# Designing an antibody Fv against Entomospira thioredoxin

Target, Entomospira thioredoxin: MVKHLTKETFQAAIDEDKLTMVDFWAEWCGPCRMLGPVLDDIAKTMSDKVSVCKVNTDLEQELAMRYNISSIPCVIYFRKGEALRASLGFKPKENFVKEIDELLGK

Starting Fv, with heavy and light chains each numbered sequentially: VH: QVQLVQSGSELKKPGASVRISCKASGYTSTTYTLNWVRQAPGQGLEWMGWINGYTGRLTYAQAFTGRFVFSLDTSVNTAYLQINSLEAGDTAVYYCARYDHDTSEPLAYWGQGTLVTVSS VL: QSALTQPPSASGSPGQSVTISCTGTSSDIVQIHLVSWYQQHPGSAPKLIIYEASNRASGVPDRFSGSKSGNTASLTVSGLQAEDEADYYCSSLDLKIGQVFGGGTKLTVL

Predicted complex (target, then binder):
Amino acid sequence: MVKHLTKETFQAAIDEDKLTMVDFWAEWCGPCRMLGPVLDDIAKTMSDKVSVCKVNTDLEQELAMRYNISSIPCVIYFRKGEALRASLGFKPKENFVKEIDELLGK
Amino acid sequence: QVQLVQSGSELKKPGASVRISCKASGYTSTTYTLNWVRQAPGQGLEWMGWINGYTGRLTYAQAFTGRFVFSLDTSVNTAYLQINSLEAGDTAVYYCARYDHDTSEPLAYWGQGTLVTVSS
Amino acid sequence: QSALTQPPSASGSPGQSVTISCTGTSSDIVQIHLVSWYQQHPGSAPKLIIYEASNRASGVPDRFSGSKSGNTASLTVSGLQAEDEADYYCSSLDLKIGQVFGGGTKLTVL
């Protein structure tokens, strides 16, 4: 299940030992809306490997500033509070699966 | 084809303010961000932040969260960068650059740049 | 203090290939797979030529190519032409700093 994060819930989500991917998005962003189903599928089929989260940049401008979000959609991977890798723009599921597997093999 | 046309060069004294404009022409996607990039003499390019051209939402890079103000006037398709309390270190060419969210190409369109000279 | 390091200059003769490197520091978590390359002629704005390390921007000739290996991205200009003489900048995302640019490489065509 995809979790929608706020400034109050963000830190707890990224501090987990489990790999967490956070999609920074906005309602006006067409490619962001196209990415939603891809992330829903990852959350459903890869729940043992990754937690999937979203941050609405229009509602959470402080978080967008903190991570210097210059384009959306932007997916950032976290583990134990550390940002590990970013993915920019719309990507099909296979791109994320590859990134997830690489990060877990570390 | 999108064109970004910036206002002309500026010569200012320390402590003054300046406002740079960036007017978009040509028709493209309505979902875009307009980025500001600084290039000091002899230095590399430095990202300052962006403003959403459709909604007016904005983000500043951490180094630029004080004296720098982005704004947008959608009625004339123009974005603005205002620099307050100018310092000698603000001497640079300032570019606007556009990322359209319907392509995957970051910063595909650039304005011609605006030279701001701050001289004491 | 740039998180991306480029050589200050490079040169080649017409028809040759030239490669420009862009190396991230290991401590800054620079996203090398997201490197973009920009060409800047004197008096002109930068022009995007490569994005995401290896994709050519629209309208860019296929003699421009990009690659990455480890912590280094590379821009290769094959079949060098006089018009390729310019400054070249790499750019990427650093997860601690945000968007970063390299210092630039002046390419001279001999």

All structures and binding effects here are predicted by computation, not measured.

## Light L34Y and Q99H

Problem: Light L34 rests against target A86 and L88, while light Q99 grazes target S70. Would the L34Y, Q99H mutant bind more weakly or more strongly than its parent, the starting design?

Solution: Far more weakly, the prediction says. No reliable bound arrangement emerges, so neither change can be singled out. The parent stays.

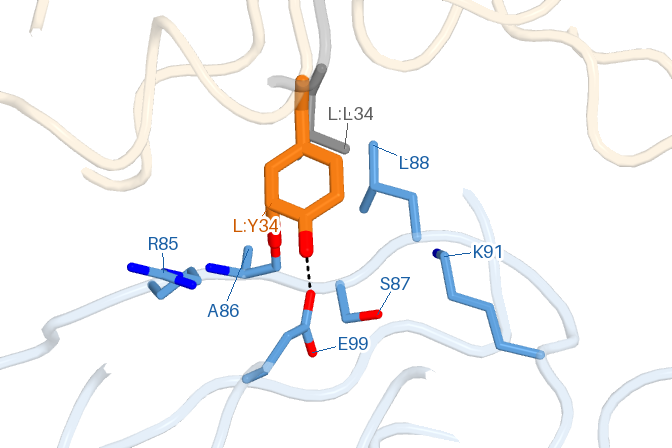
Light L34Y near target A86 and L88, with the old side chain gray, the new one orange and target residues blue. In every panel, a dashed line is a polar contact in that particular model; some don't hold up in repeat predictions, and the text doesn't count them.

## Light L95R

Problem: Light L95 lies against target strand residues A83, L84 and R85. With L95R, is binding tightened or loosened?

Solution: Greatly loosened, by the look of the model, and the parent stays. The mutant's placement is uncertain, but arginine plausibly disrupts nonpolar packing and repels target R85.

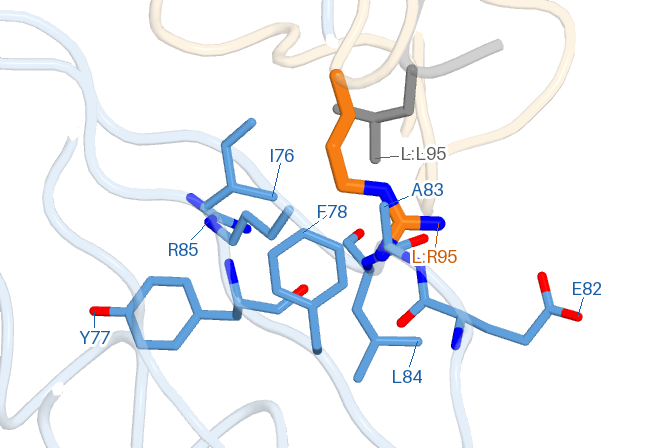
Light L95R, overlaid on the parent's pose, near target A83, L84 and R85.

## Light Q99W

Problem: Light Q99, in CDR-L3, only brushes target S70. If Q99W were made, would binding suffer?

Solution: No, predicted binding improves. Tryptophan hydrogen-bonds to target S70 and packs against target L88, so its large ring probably fills space that glutamine leaves unused. This mutant becomes the parent.

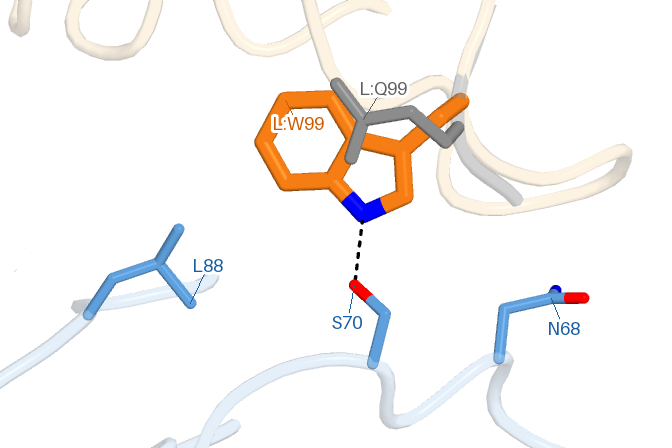
Light Q99W with target N68, S70 and L88.

## Heavy S104T and light L95Y

Problem: Heavy S104 skims target G89 and F90, and light L95 contacts target A83 and L84. Do S104T and L95Y together affect binding?

Solution: They seem to: computed binding weakens sharply, and the parent stays. No dependable complex is found. Tyrosine may be too bulky here, though neither change is tested alone.

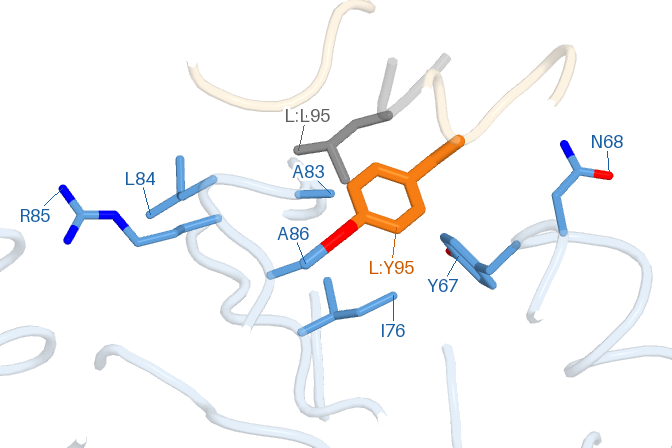
Light L95Y near target A83, L84 and R85.

## Light L34I

Problem: Light L34, in CDR-L1, touches target A86 and L88. Should L34I go into affinity maturation?

Solution: It is optional, as predicted binding is about the same. Isoleucine keeps target L88 but loses A86, while heavy T33 gains contact with target S70. A similar hydrophobic side chain seems tolerated, but the parent keeps leucine.

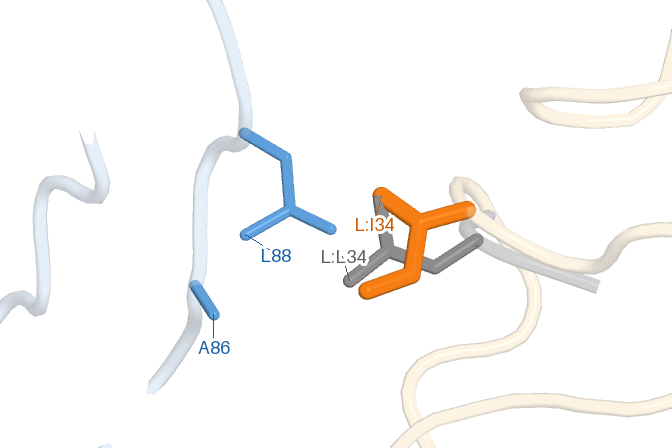
Light L34I with target A86 and L88.

## Light H33D

Problem: Light H33 leans on target R85 and hydrogen-bonds to the target A86 backbone. Would H33D make binding weaker or stronger?

Solution: Weaker, according to the model. Aspartate forms a salt bridge with target R85, and light Q31 gains packing against target A86. These apparently fail to replace histidine's packing and backbone bond, so the parent stays.

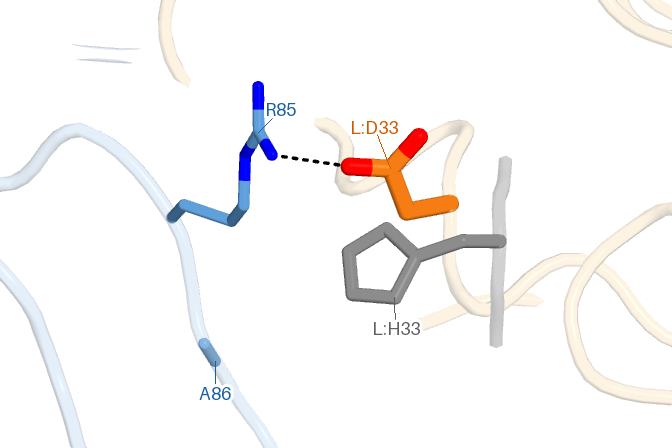
Light H33D with target R85 and A86.

## Heavy H101F

Problem: Heavy H101, in CDR-H3, contacts target W28, S71 and I72, hydrogen-bonding to the I72 backbone. Does H101F tighten or loosen binding?

Solution: It is predicted to tighten it. Phenylalanine gives up the hydrogen bond but keeps the packing and adds target S70. A nonpolar ring probably suits hydrophobic target W28 and I72 better. This mutant becomes the parent.

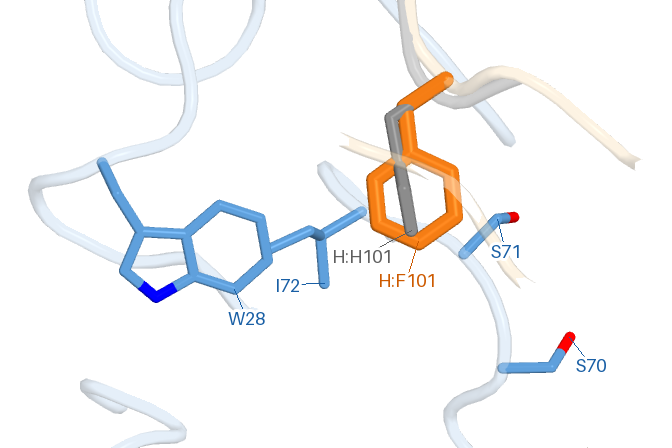
Heavy H101F with target W28, S70, S71 and I72.

## Heavy T31D

Problem: Heavy T31, in CDR-H1, sits against target W28. Would binding suffer with T31D?

Solution: Yes, modelled binding suffers badly, and the change is dropped. Aspartate still touches target W28, but heavy R57 loses its salt bridge to target D58 and hydrogen bond to target Q61. Charge beside the tryptophan may be unfavorable, though the local contacts do not explain those losses.

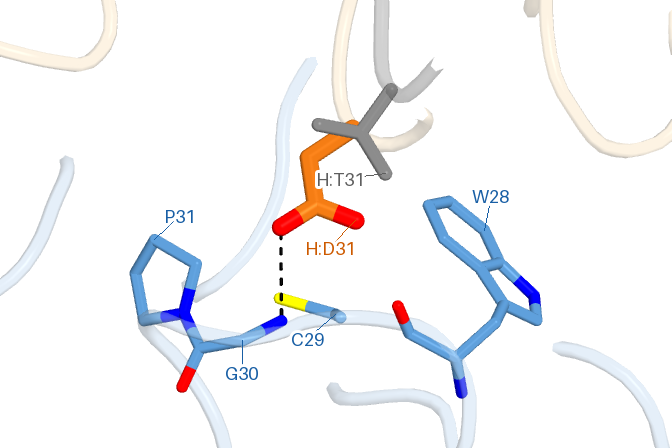
Heavy T31D with target W28, C29, G30 and P31.

## Heavy T33V and T55L

Problem: Heavy T33 grazes target S70, and heavy T55 rests on target W28. Do T33V and T55L alter binding?

Solution: Apparently so: predicted binding falls steeply, and the parent stays. Valine still grazes target S70, while leucine contacts target T57 instead of W28. Heavy R57 trades its target D58 salt bridge for contact with target M65, and heavy F101 loses target S70. This rearrangement may be the cost, but neither change is isolated.

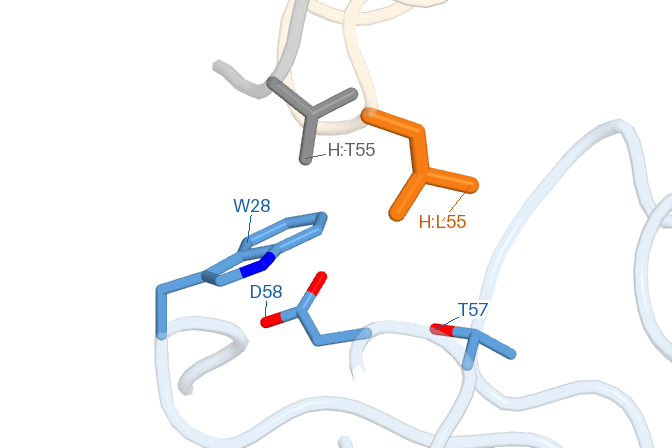
Heavy T55L with target W28, T57 and D58.

## Heavy T31S and Y54S

Problem: Heavy T31 and Y54 both press against target W28. Should T31S and Y54S go forward?

Solution: No, they are expected to undermine binding. Both serines still reach target W28, but probably cover less of its ring. Heavy R57 also loses packing with target D58 and its hydrogen bond to target Q61.

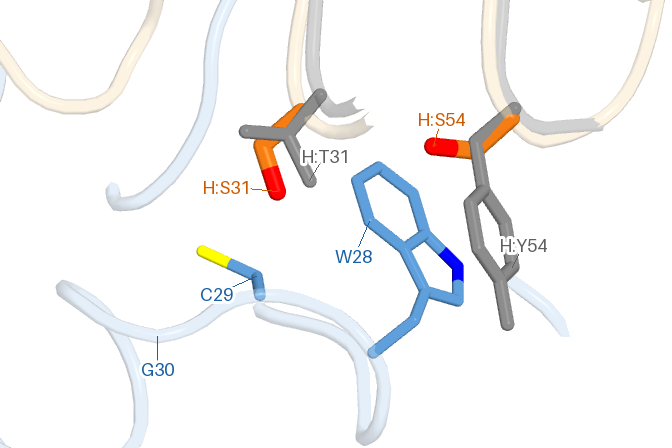
Heavy T31S and Y54S with target W28, C29 and G30.

## Heavy Y99H

Problem: Heavy Y99, in CDR-H3, lies against target S71. Would the Y99H mutant be a weaker or stronger binder?

Solution: Weaker, by prediction, so tyrosine stays. Histidine only skims target S70 and S71, heavy T31 and F101 lose target W28, and heavy R57 loses packing with target D58. The larger ring may brace the surrounding interface.

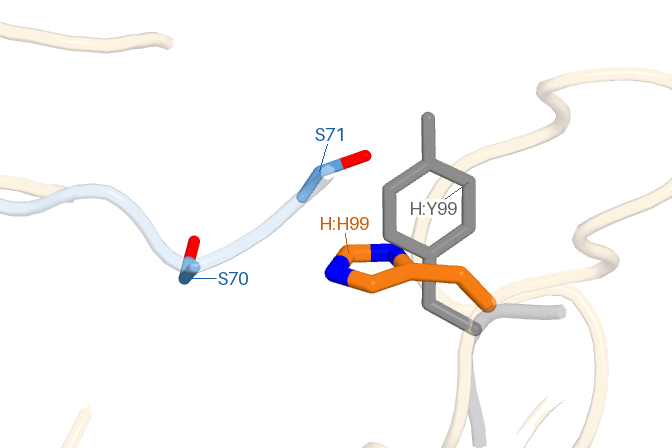
Heavy Y99H with target S70 and S71.

## Light H33R

Problem: Light H33 touches target R85 and hydrogen-bonds to the target A86 backbone. With H33R, is binding tightened or loosened?

Solution: Loosened, in the model, so histidine stays. Arginine forms salt bridges with target E99 and E102, but loses the backbone bond and brings positive charge against target R85. Heavy R57 also loses packing with target D58. As with aspartate, salt bridges seem a poor exchange for that bond.

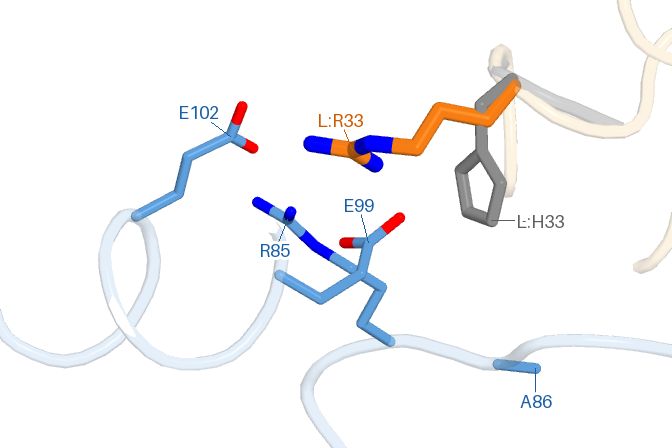
Light H33R with target R85, A86, E99 and E102.

## Heavy S104T and light I29P

Problem: Neither heavy S104 (CDR-H3) nor light I29 (CDR-L1) consistently touches the target in this parent. If S104T and I29P were made, would binding suffer?

Solution: No, computed binding improves, and this mutant becomes the parent. The contacts do not explain why: neither new residue holds the target, and heavy R57 loses its hydrogen bond to target Q61. Stiffer loops are one possibility, but neither change can be credited alone.

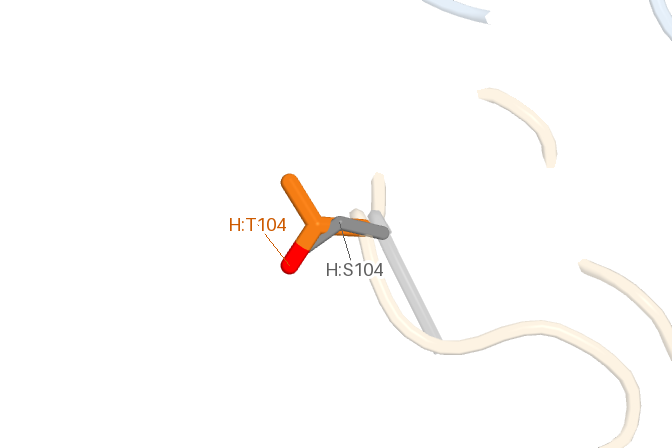
Heavy S104T, with no target residue near enough to draw.

## Heavy N52S and F101D

Problem: Heavy N52 brushes target W28, while heavy F101 nestles against target W28, S70, S71 and I72. Do N52S and F101D affect binding?

Solution: They seem to: predicted binding is far weaker, and both are dropped. Neither new residue keeps a lasting contact, although heavy T33 now packs against target S70 and bonds to its backbone. Losing the ring is a plausible, unisolated cause.

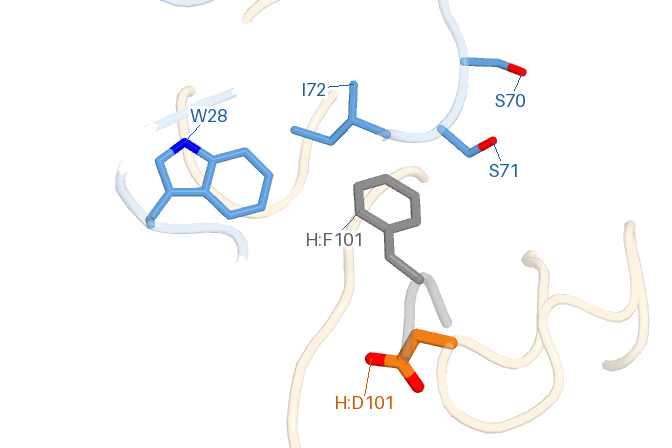
Heavy F101D with target W28, S70, S71 and I72.

## Heavy F101D and light L95R

Problem: Heavy F101 contacts target W28 and S70 through I72, and light L95 contacts target A83 and R85. Should F101D and L95R enter affinity maturation?

Solution: No, they are predicted to undermine binding severely, leaving no trustworthy bound structure. Both put charge where a nonpolar side chain packs, and light L95R is already damaging alone in an earlier parent.

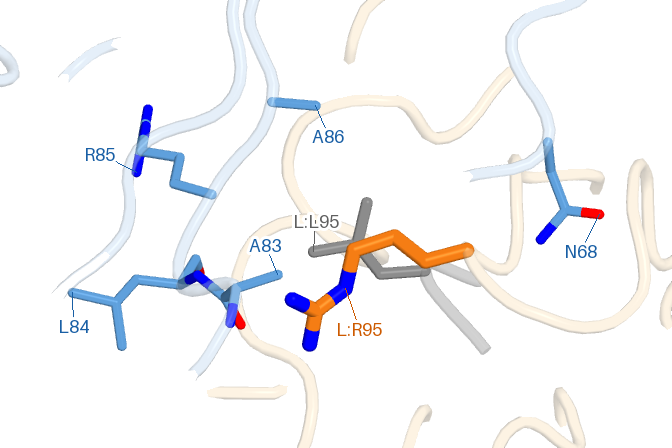
Light L95R, overlaid on the parent's pose, near target N68, A83 and R85.

## Heavy Y54V and F101I

Problem: Heavy Y54 and F101 both touch target W28, and heavy F101 also reaches target S70 through I72. Would Y54V with F101I weaken or strengthen binding?

Solution: The pair greatly weakens modelled binding and is dropped. Valine keeps target W28, but isoleucine only grazes target W28, P31 and I72. The antibody shifts: heavy T30 and Y32 replace heavy T31 and T55 against target W28, and heavy R57 loses its salt bridge. Branched side chains may substitute poorly for flat rings here.

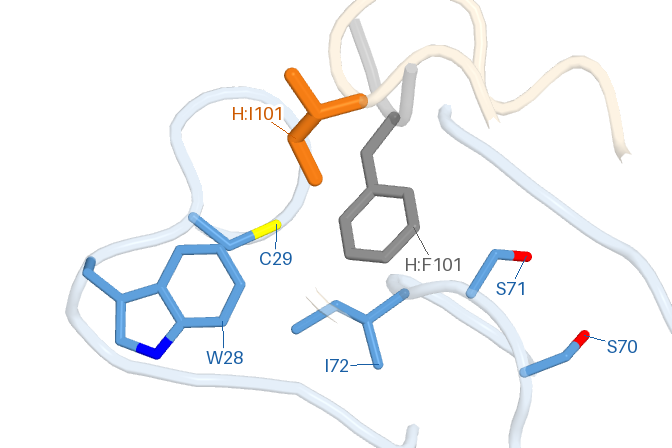
Heavy F101I near target W28, S70, S71 and I72.

## What this target wants

The best design carries heavy H101F and S104T with light I29P and Q99W, and is predicted to bind far better than the start.

Final design: VH: QVQLVQSGSELKKPGASVRISCKASGYTSTTYTLNWVRQAPGQGLEWMGWINGYTGRLTYAQAFTGRFVFSLDTSVNTAYLQINSLEAGDTAVYYCARYDFDTTEPLAYWGQGTLVTVSS VL: QSALTQPPSASGSPGQSVTISCTGTSSDPVQIHLVSWYQQHPGSAPKLIIYEASNRASGVPDRFSGSKSGNTASLTVSGLQAEDEADYYCSSLDLKIGWVFGGGTKLTVL

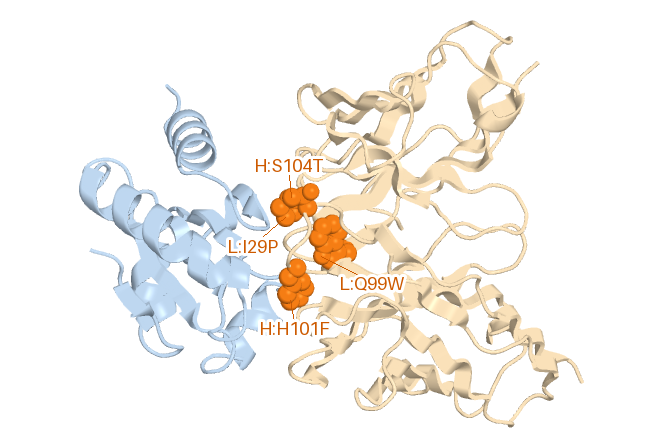
The final complex, with the target pale blue, the binder pale orange and changed side chains as orange spheres.

On the heavy chain, the predictions favor a nonpolar aromatic ring at 101, with T31, Y54 and T55 also surrounding target W28. Heavy Y99 supports target S71, and heavy R57 pairs its positive charge with target D58.

On the light chain, they favor tryptophan at 99 to span target S70 and L88, and Q31 and H33 to hydrogen-bond to the target A86 backbone. Leucine at light 95 and leucine or isoleucine at light 34 suit the target strand, while light E52 pairs with target K91. Heavy T104 and light P29 are favored together, for unclear reasons.

The predictions argue against charge at heavy 31, light 33 and light 95, even where it creates salt bridges. They also disfavor a smaller ring at heavy 99 and, on evidence from paired changes only, removing the rings at heavy 54 and 101.